A lone tryptophan, set in a strand, was the most distinctive residue of the site on the target, an 8-oxo-dGTP diphosphatase from Lachnospiraceae. Around it lay further strands, short helices and a largely polar loop. All structures and binding outcomes described here came from a predictive model, and none was measured experimentally.

The target sequence was: MEMVEVINKERVPVGRIVERDTQLNNGEYHLIVHAWIKDYKSNYLISRRAENKSFGGMWECTGGGVIFGETSIEAAVRETKEEVGLLLKPENGRFLTSYFFEDIHAICDVWLFHQEVELNNLVLQENETSSVKLVSLDVLIDMYNNGEFLSFYDFAKLLRLTDF

The starting binder, a miniprotein of 74 residues, was: MKVNLEKLSLEELIEYFKENTPLELKYFVKKDEDGNDLYNIIIDEGKDGTMLLIEGSKEKVRKAFLRYVEKVLS

Predicted complex (target, then binder):
Amino acid sequence: MEMVEVINKERVPVGRIVERDTQLNNGEYHLIVHAWIKDYKSNYLISRRAENKSFGGMWECTGGGVIFGETSIEAAVRETKEEVGLLLKPENGRFLTSYFFEDIHAICDVWLFHQEVELNNLVLQENETSSVKLVSLDVLIDMYNNGEFLSFYDFAKLLRLTDF
Amino acid sequence: MKVNLEKLSLEELIEYFKENTPLELKYFVKKDEDGNDLYNIIIDEGKDGTMLLIEGSKEKVRKAFLRYVEKVLS
């Protein structure tokens, strides 16, 4: 049973630690994370949601909730290891921005990790995903336009700002 | 459709895919942390460096790969 810390819009704890999925009051949030993972060929790692989950079969970036006692970068590392078996190095992480997802009472920290990804070394979490892809940004945009990639923000604009 | 893909084993489905597409496929089995077989298919989709990994138990991989094959050949 995962516990989350409730924060306000200024990211200040409000003194409540609740079970994940507890309904929050207006002005209350929990922290979630997205971990974008770019390899040295400028391809992004994405994973396919299990068919039996909400939005099943759609592709998404790695992410999840921040549990009580960890930072958002620690959660990004933990979630990525759990979901796809890839060990992210925190020193390769770059904070990009945060989004407010008001409908789910979430503040989403968005991280970018730039490191090697070897598909044959990954271990996918059995009940969460069956497949992952390494795709260029152009392919990812095509997937989004075709209704295959799940995104709640303009990922293309965000990621292009990080090109060198 | 002449072949009922749903009735093929994973290995038969892999052979069918190789015969009916120009795409490169690597198939291998490794062990998970508990010592169970972990089935892997890696596909080079050809464009823009896109690489696909399908991984899991044998039946999970067979079902996911079947769906992929049906999409590719449709």

In the starting model, the binder's third strand paired with the target, its M51, L53 and E55 making backbone hydrogen bonds to target L134, V132 and S130, respectively. Binder L52 rested on the tryptophan, target W59, while the binder's second helix reached target E126 and E51. Each step was compared with the parent sequence, the best design up to that point. All swaps refer to binder positions.

The first step, T50V, made the modelled interaction much weaker. The threonine, in a loop before the third strand, had only grazed target L134, V135 and V139, yet the variant could not be placed reliably. Such light contacts did not explain the loss. Valine is similar in size but lacks a hydroxyl, which may have helped to shape the loop.

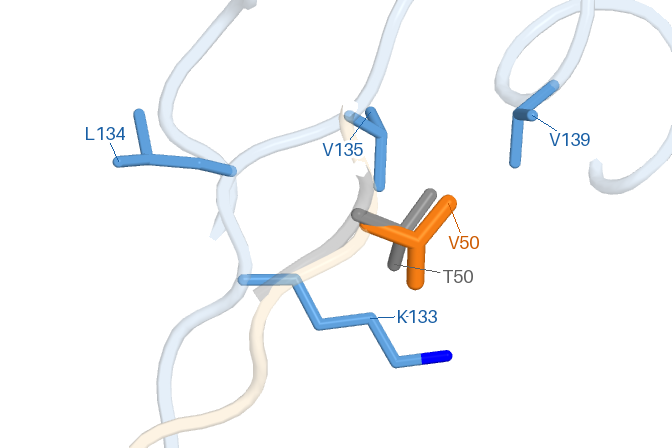
The T50V swap near target K133, L134, V135 and V139, with the old side chain in gray, the new one in orange and target residues in blue. These views use one predicted model apiece and draw its polar contacts as dashes; some don't hold up in repeat predictions, and the text doesn't count them.

M51P was predicted to be highly deleterious. The methionine's backbone had been hydrogen-bonded to that of target L134, and with proline the model found no convincing arrangement. Proline has no amide hydrogen to donate and restricts the backbone, so it probably disrupted the strand pairing.

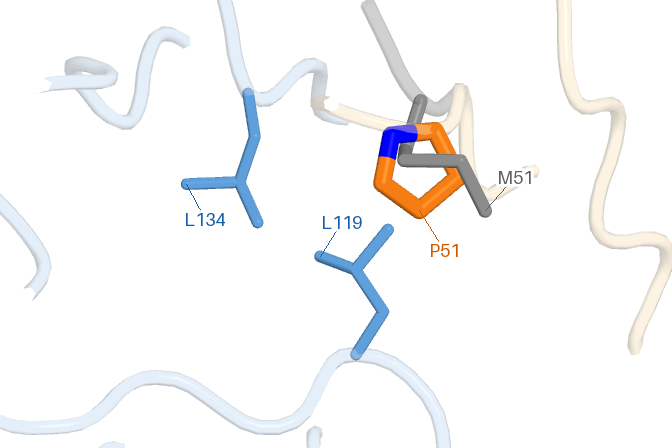
M51P laid onto the earlier design's pose, beside target L119 and L134.

The calculation strongly disfavored K60S. From the second helix, the lysine had formed a salt bridge with target E126, hydrogen-bonded to the backbone of E126 and T129, and lain against E126 and S130. The variant's position was uncertain, presumably because a short, neutral serine could neither reach this loop nor complement its charge.

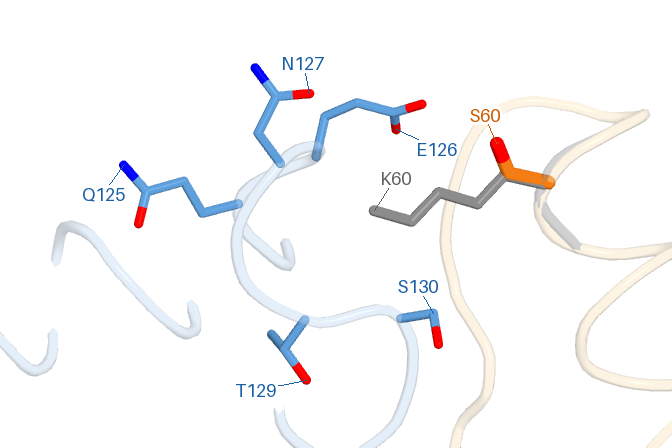
K60S laid onto the earlier design's pose, with target E126, T129 and S130.

Together, I42W, L52W and I54D made the design far less likely to bind, by the model. Binder I42, in the second strand, had covered target L119 and N120, L52 had met target W59 and K133, and I54 had brushed target S130 and S131. No dependable complex emerged. The tryptophans may have caused crowding, or the aspartate may have destabilized the strand, but their effects could not be separated.

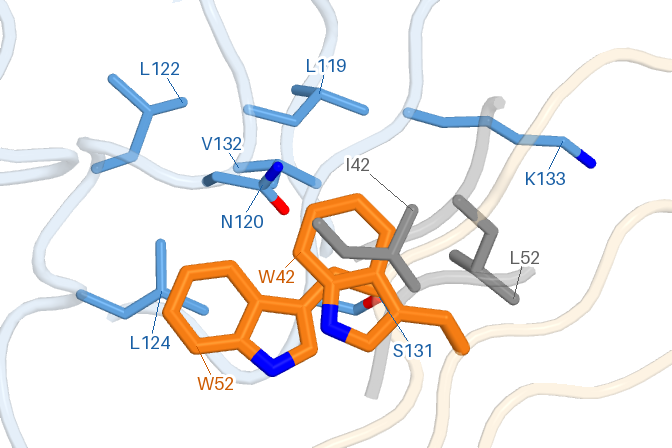
L52W and I42W near target L119, N120, V132 and K133.

With A64N, the modelled interaction became stronger. Like the alanine, the asparagine in the second helix made only glancing contact with target S130. Meanwhile, hydrogen bonds disappeared between the backbones of binder E55 and target S130, from the backbone of binder S57 to target E126, and from binder K60 to the backbone of target T129. An amide might suit these polar surroundings, but the contacts did not account for the gain. The variant became the parent sequence.

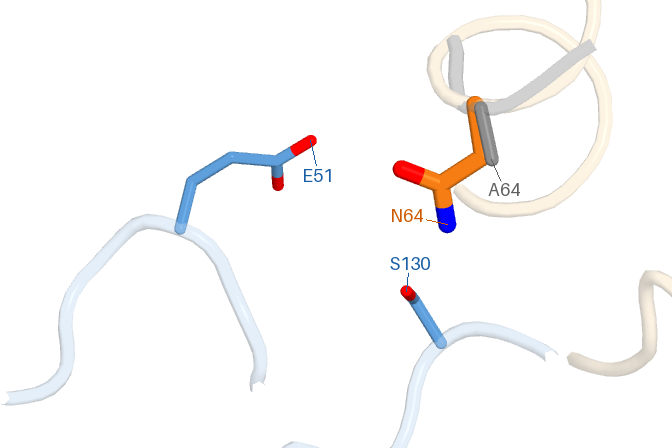
A64N with target E51 and S130.

The combination of M51V, N64Y and R67H was predicted to diminish binding sharply. Valine kept the backbone pairing with target L134 and added contact with L119, while tyrosine settled against target E51 and S130. The histidine, in the second helix, gave up the arginine's salt bridge to target E51 and only skimmed R48. Binder K60 regained target T129 and S130, but binder D48 left target V139. No single swap could be blamed, and the added packing did not rescue the design.

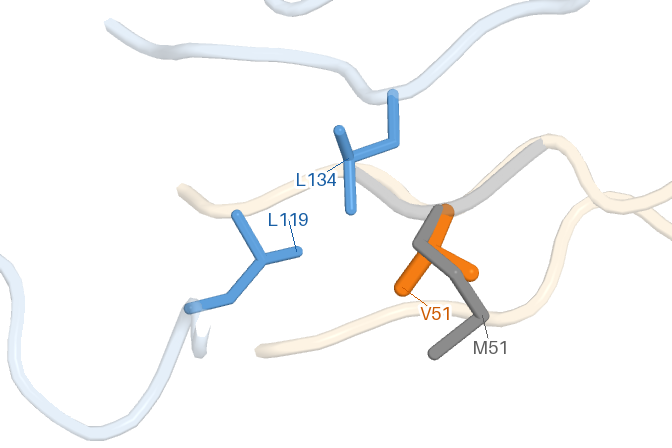
M51V beside target L119 and L134.

I42K on its own was heavily disfavored by the calculation. The lysine still touched target L119 and N120, and added a salt bridge to E118 and a hydrogen bond to N120. However, binder L53 lost its packing against target L122 and L124. The new polar bonds seemed a poor exchange for the hydrophobic fit around the isoleucine.

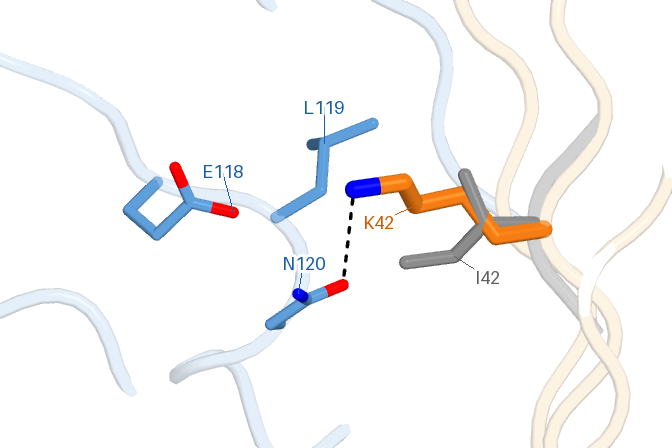
I42K with target E118, L119 and N120.

E55V left the modelled interaction far weaker. The glutamate, in the third strand, had lain along target V123 and L124 and hydrogen-bonded to the L124 backbone. The valine variant had no trustworthy placement. Valine branches close to the backbone and may have fitted this spot badly, despite its hydrophobic neighbors.

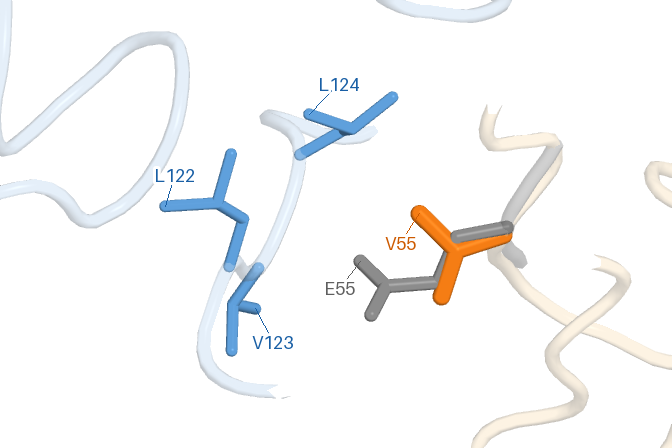
E55V beside target L122, V123 and L124.

The swap L52I was predicted to be deleterious. Isoleucine preserved the leucine's contacts with target W59 and K133, but binder F28 came away from target N120, and binder L38 from target V123. Moving the branch point may have shifted the binder's sheet, which suggested that shape mattered here as well as hydrophobicity.

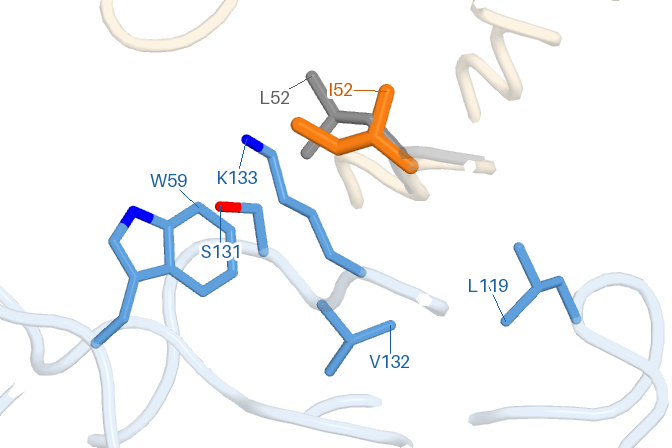
L52I with target W59, S131, V132 and K133.

By the model, a variant carrying K30S, I42T and R67E was much less likely to bind. In the first strand, serine lost the lysine's hydrogen bonds to the backbone of target N120 and L122. Threonine scarcely reached target N120 and left L119 uncovered, and binder L53 separated from target L122. The glutamate formed a salt bridge with target R48 but sat near the like-charged E51. This step alone could not apportion the damage.

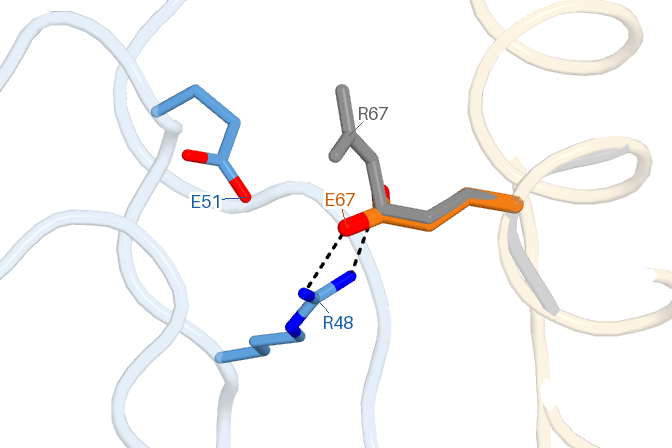
R67E with target R48 and E51.

E55A was predicted to boost binding. Alanine kept contact with target L124 while giving up V123 and the hydrogen bond to the L124 backbone, and the backbone of binder S57 recovered its bond to target E126. The glutamate was therefore dispensable in the model, and the earlier result with valine more plausibly reflected its branched shape. Removing a negative charge near target E126 may also have helped. The swap joined A64N in the parent sequence.

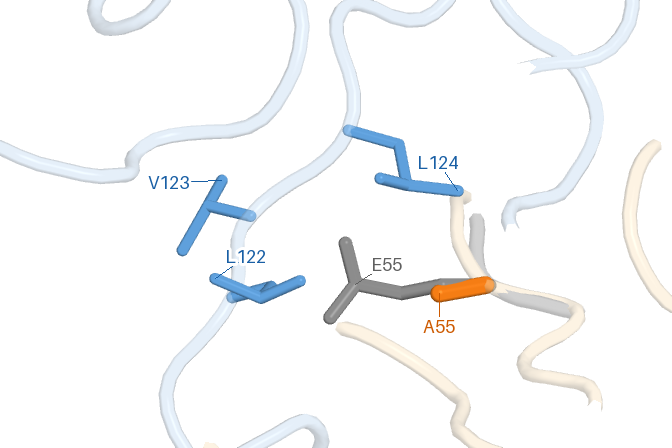
E55A beside target L122, V123 and L124.

The calculation was essentially indifferent to I43V. Neither residue at this second-strand position had lasting contact with the target, so removing a methyl group probably mattered little to the interface. The parent sequence was retained.

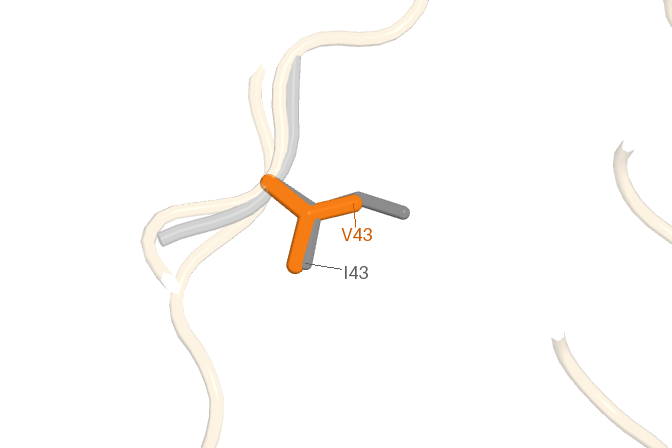
I43V, with no target residue close enough to be drawn.

R67E, this time alone, was predicted to be neutral. Arginine had paired with target E51 while lying near the positive R48, and glutamate reversed that arrangement, apparently trading one mix of attraction and repulsion for another. Binder K60 also gained a hydrogen bond to target N127. The swap was not kept, but it pointed to K30S, I42T or both as the likelier source of the earlier loss.

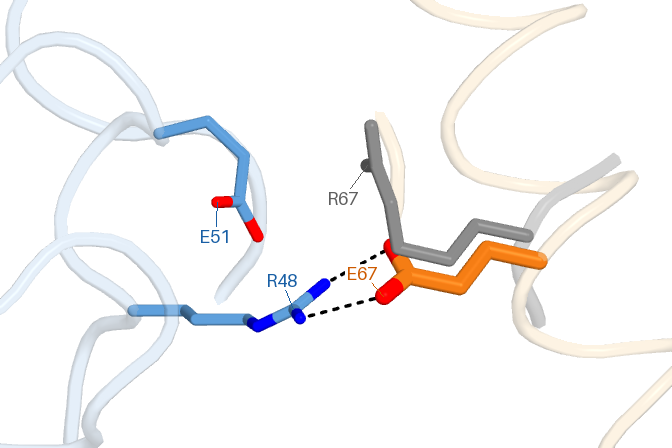
The single swap R67E near target R48 and E51.

Introducing E45I, L52Y and I54A greatly weakened the modelled interaction. The loop residue E45 had formed a salt bridge with target K133, which isoleucine could not do. Tyrosine put a larger ring where leucine had met target W59 and K133, and alanine shortened a side chain of the pairing strand. The model could not settle on a complex, and any of these swaps might have been responsible.

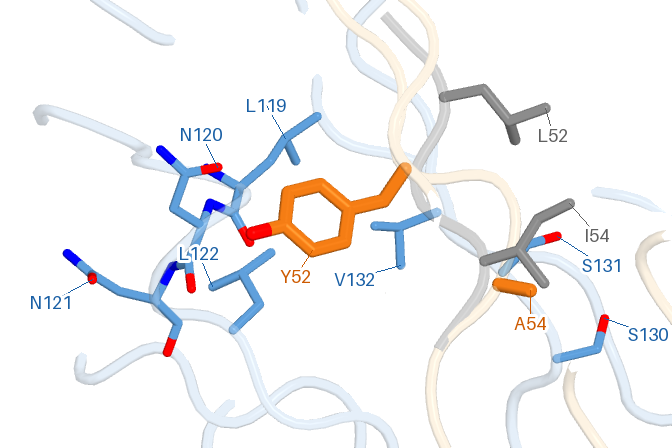
L52Y and I54A laid onto the earlier design's pose, near target L119, L122, S130, S131 and V132.

N36D left predicted binding about where it was. This second-strand position had no persistent target contact before or after, so the added charge presumably had little to act on. The swap was not carried forward.

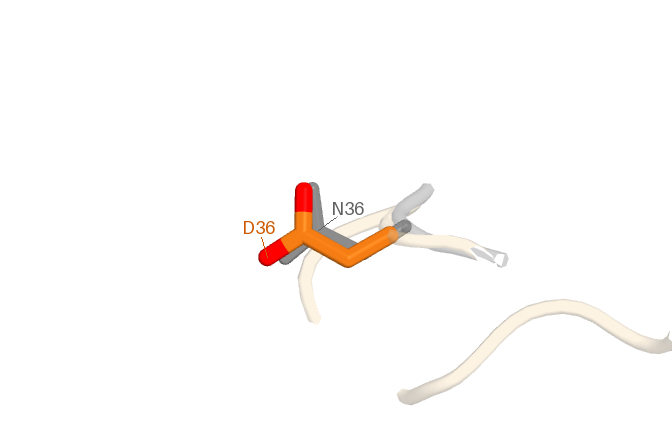
N36D, with no target residue near enough to appear.

The set I41V, M51Y and A55N was favored by the calculation. Position 41, in the second strand, stayed clear of the target, and tyrosine preserved the backbone pairing with target L134. Asparagine kept the contact with target L124 and added hydrogen bonds to the backbone of L122 and L124. Binder K60 regained the backbone of target T129 and binder N64 closed against target S130, although binder K30 released the backbone of target L122. The asparagine's bonds offered a plausible explanation, but no variant isolated them. All three swaps entered the parent sequence.

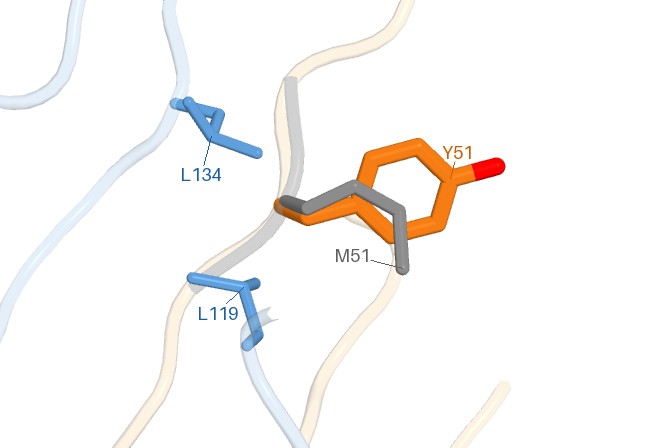
M51Y beside target L119 and L134.

G56S was predicted to reduce binding severely. The glycine, at the end of the third strand, had only brushed target E126. Serine hydrogen-bonded to it, and binder K60 gained a bond to target N127. However, binder N55 lost its packing on target L124, the S57 backbone released target E126, and K60 released the backbone of target T129. Glycine probably allowed a close approach or a backbone shape on which these neighbors depended, and it was retained.

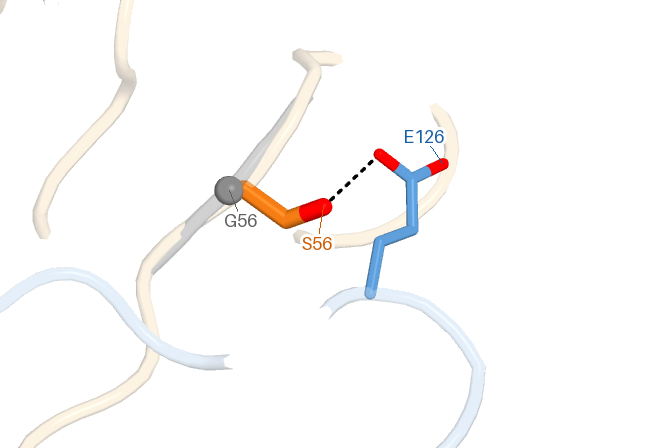
G56S with target E126.

The best design overall thus differed from the start by I41V, M51Y, E55N and A64N. Its interface was modelled with confidence, and it was predicted to be far more likely to bind than the starting binder.

Its sequence was: MKVNLEKLSLEELIEYFKENTPLELKYFVKKDEDGNDLYNVIIDEGKDGTYLLINGSKEKVRKNFLRYVEKVLS

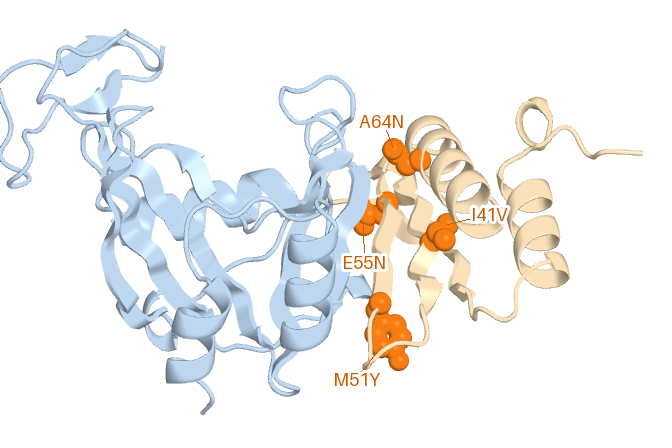
The whole final complex, with the target in pale blue, the binder in pale orange and the side chains that differ from the start as orange spheres.

Taken together, the predictions favored a binder strand paired with target V132 and L134, flanked by hydrophobic side chains of suitable shape. Leucine was preferred at binder position 52 against target W59 and K133, and isoleucine at 42 against target L119 and N120. Binder L53, never varied, covered target L119, L122 and V132. Position 51 accommodated methionine or tyrosine, with its backbone free to pair. Near the target's polar loop, the model favored alanine or asparagine at binder position 55, glycine at 56, lysine at 60 and asparagine at 64. The best design also kept binder T50, along with K30 and E45 facing target N120 and K133, though the latter two were never tested alone.

The swaps to avoid, according to the predictions, were proline at binder position 51, valine at 50 or 55, lysine at 42, isoleucine at 52 and serine at 56 or 60. Conservative swaps at 36 and 43 and charge reversal at 67 made little difference. New hydrogen bonds or salt bridges brought no predicted benefit at 42 or 56, where they came at the expense of neighboring contacts.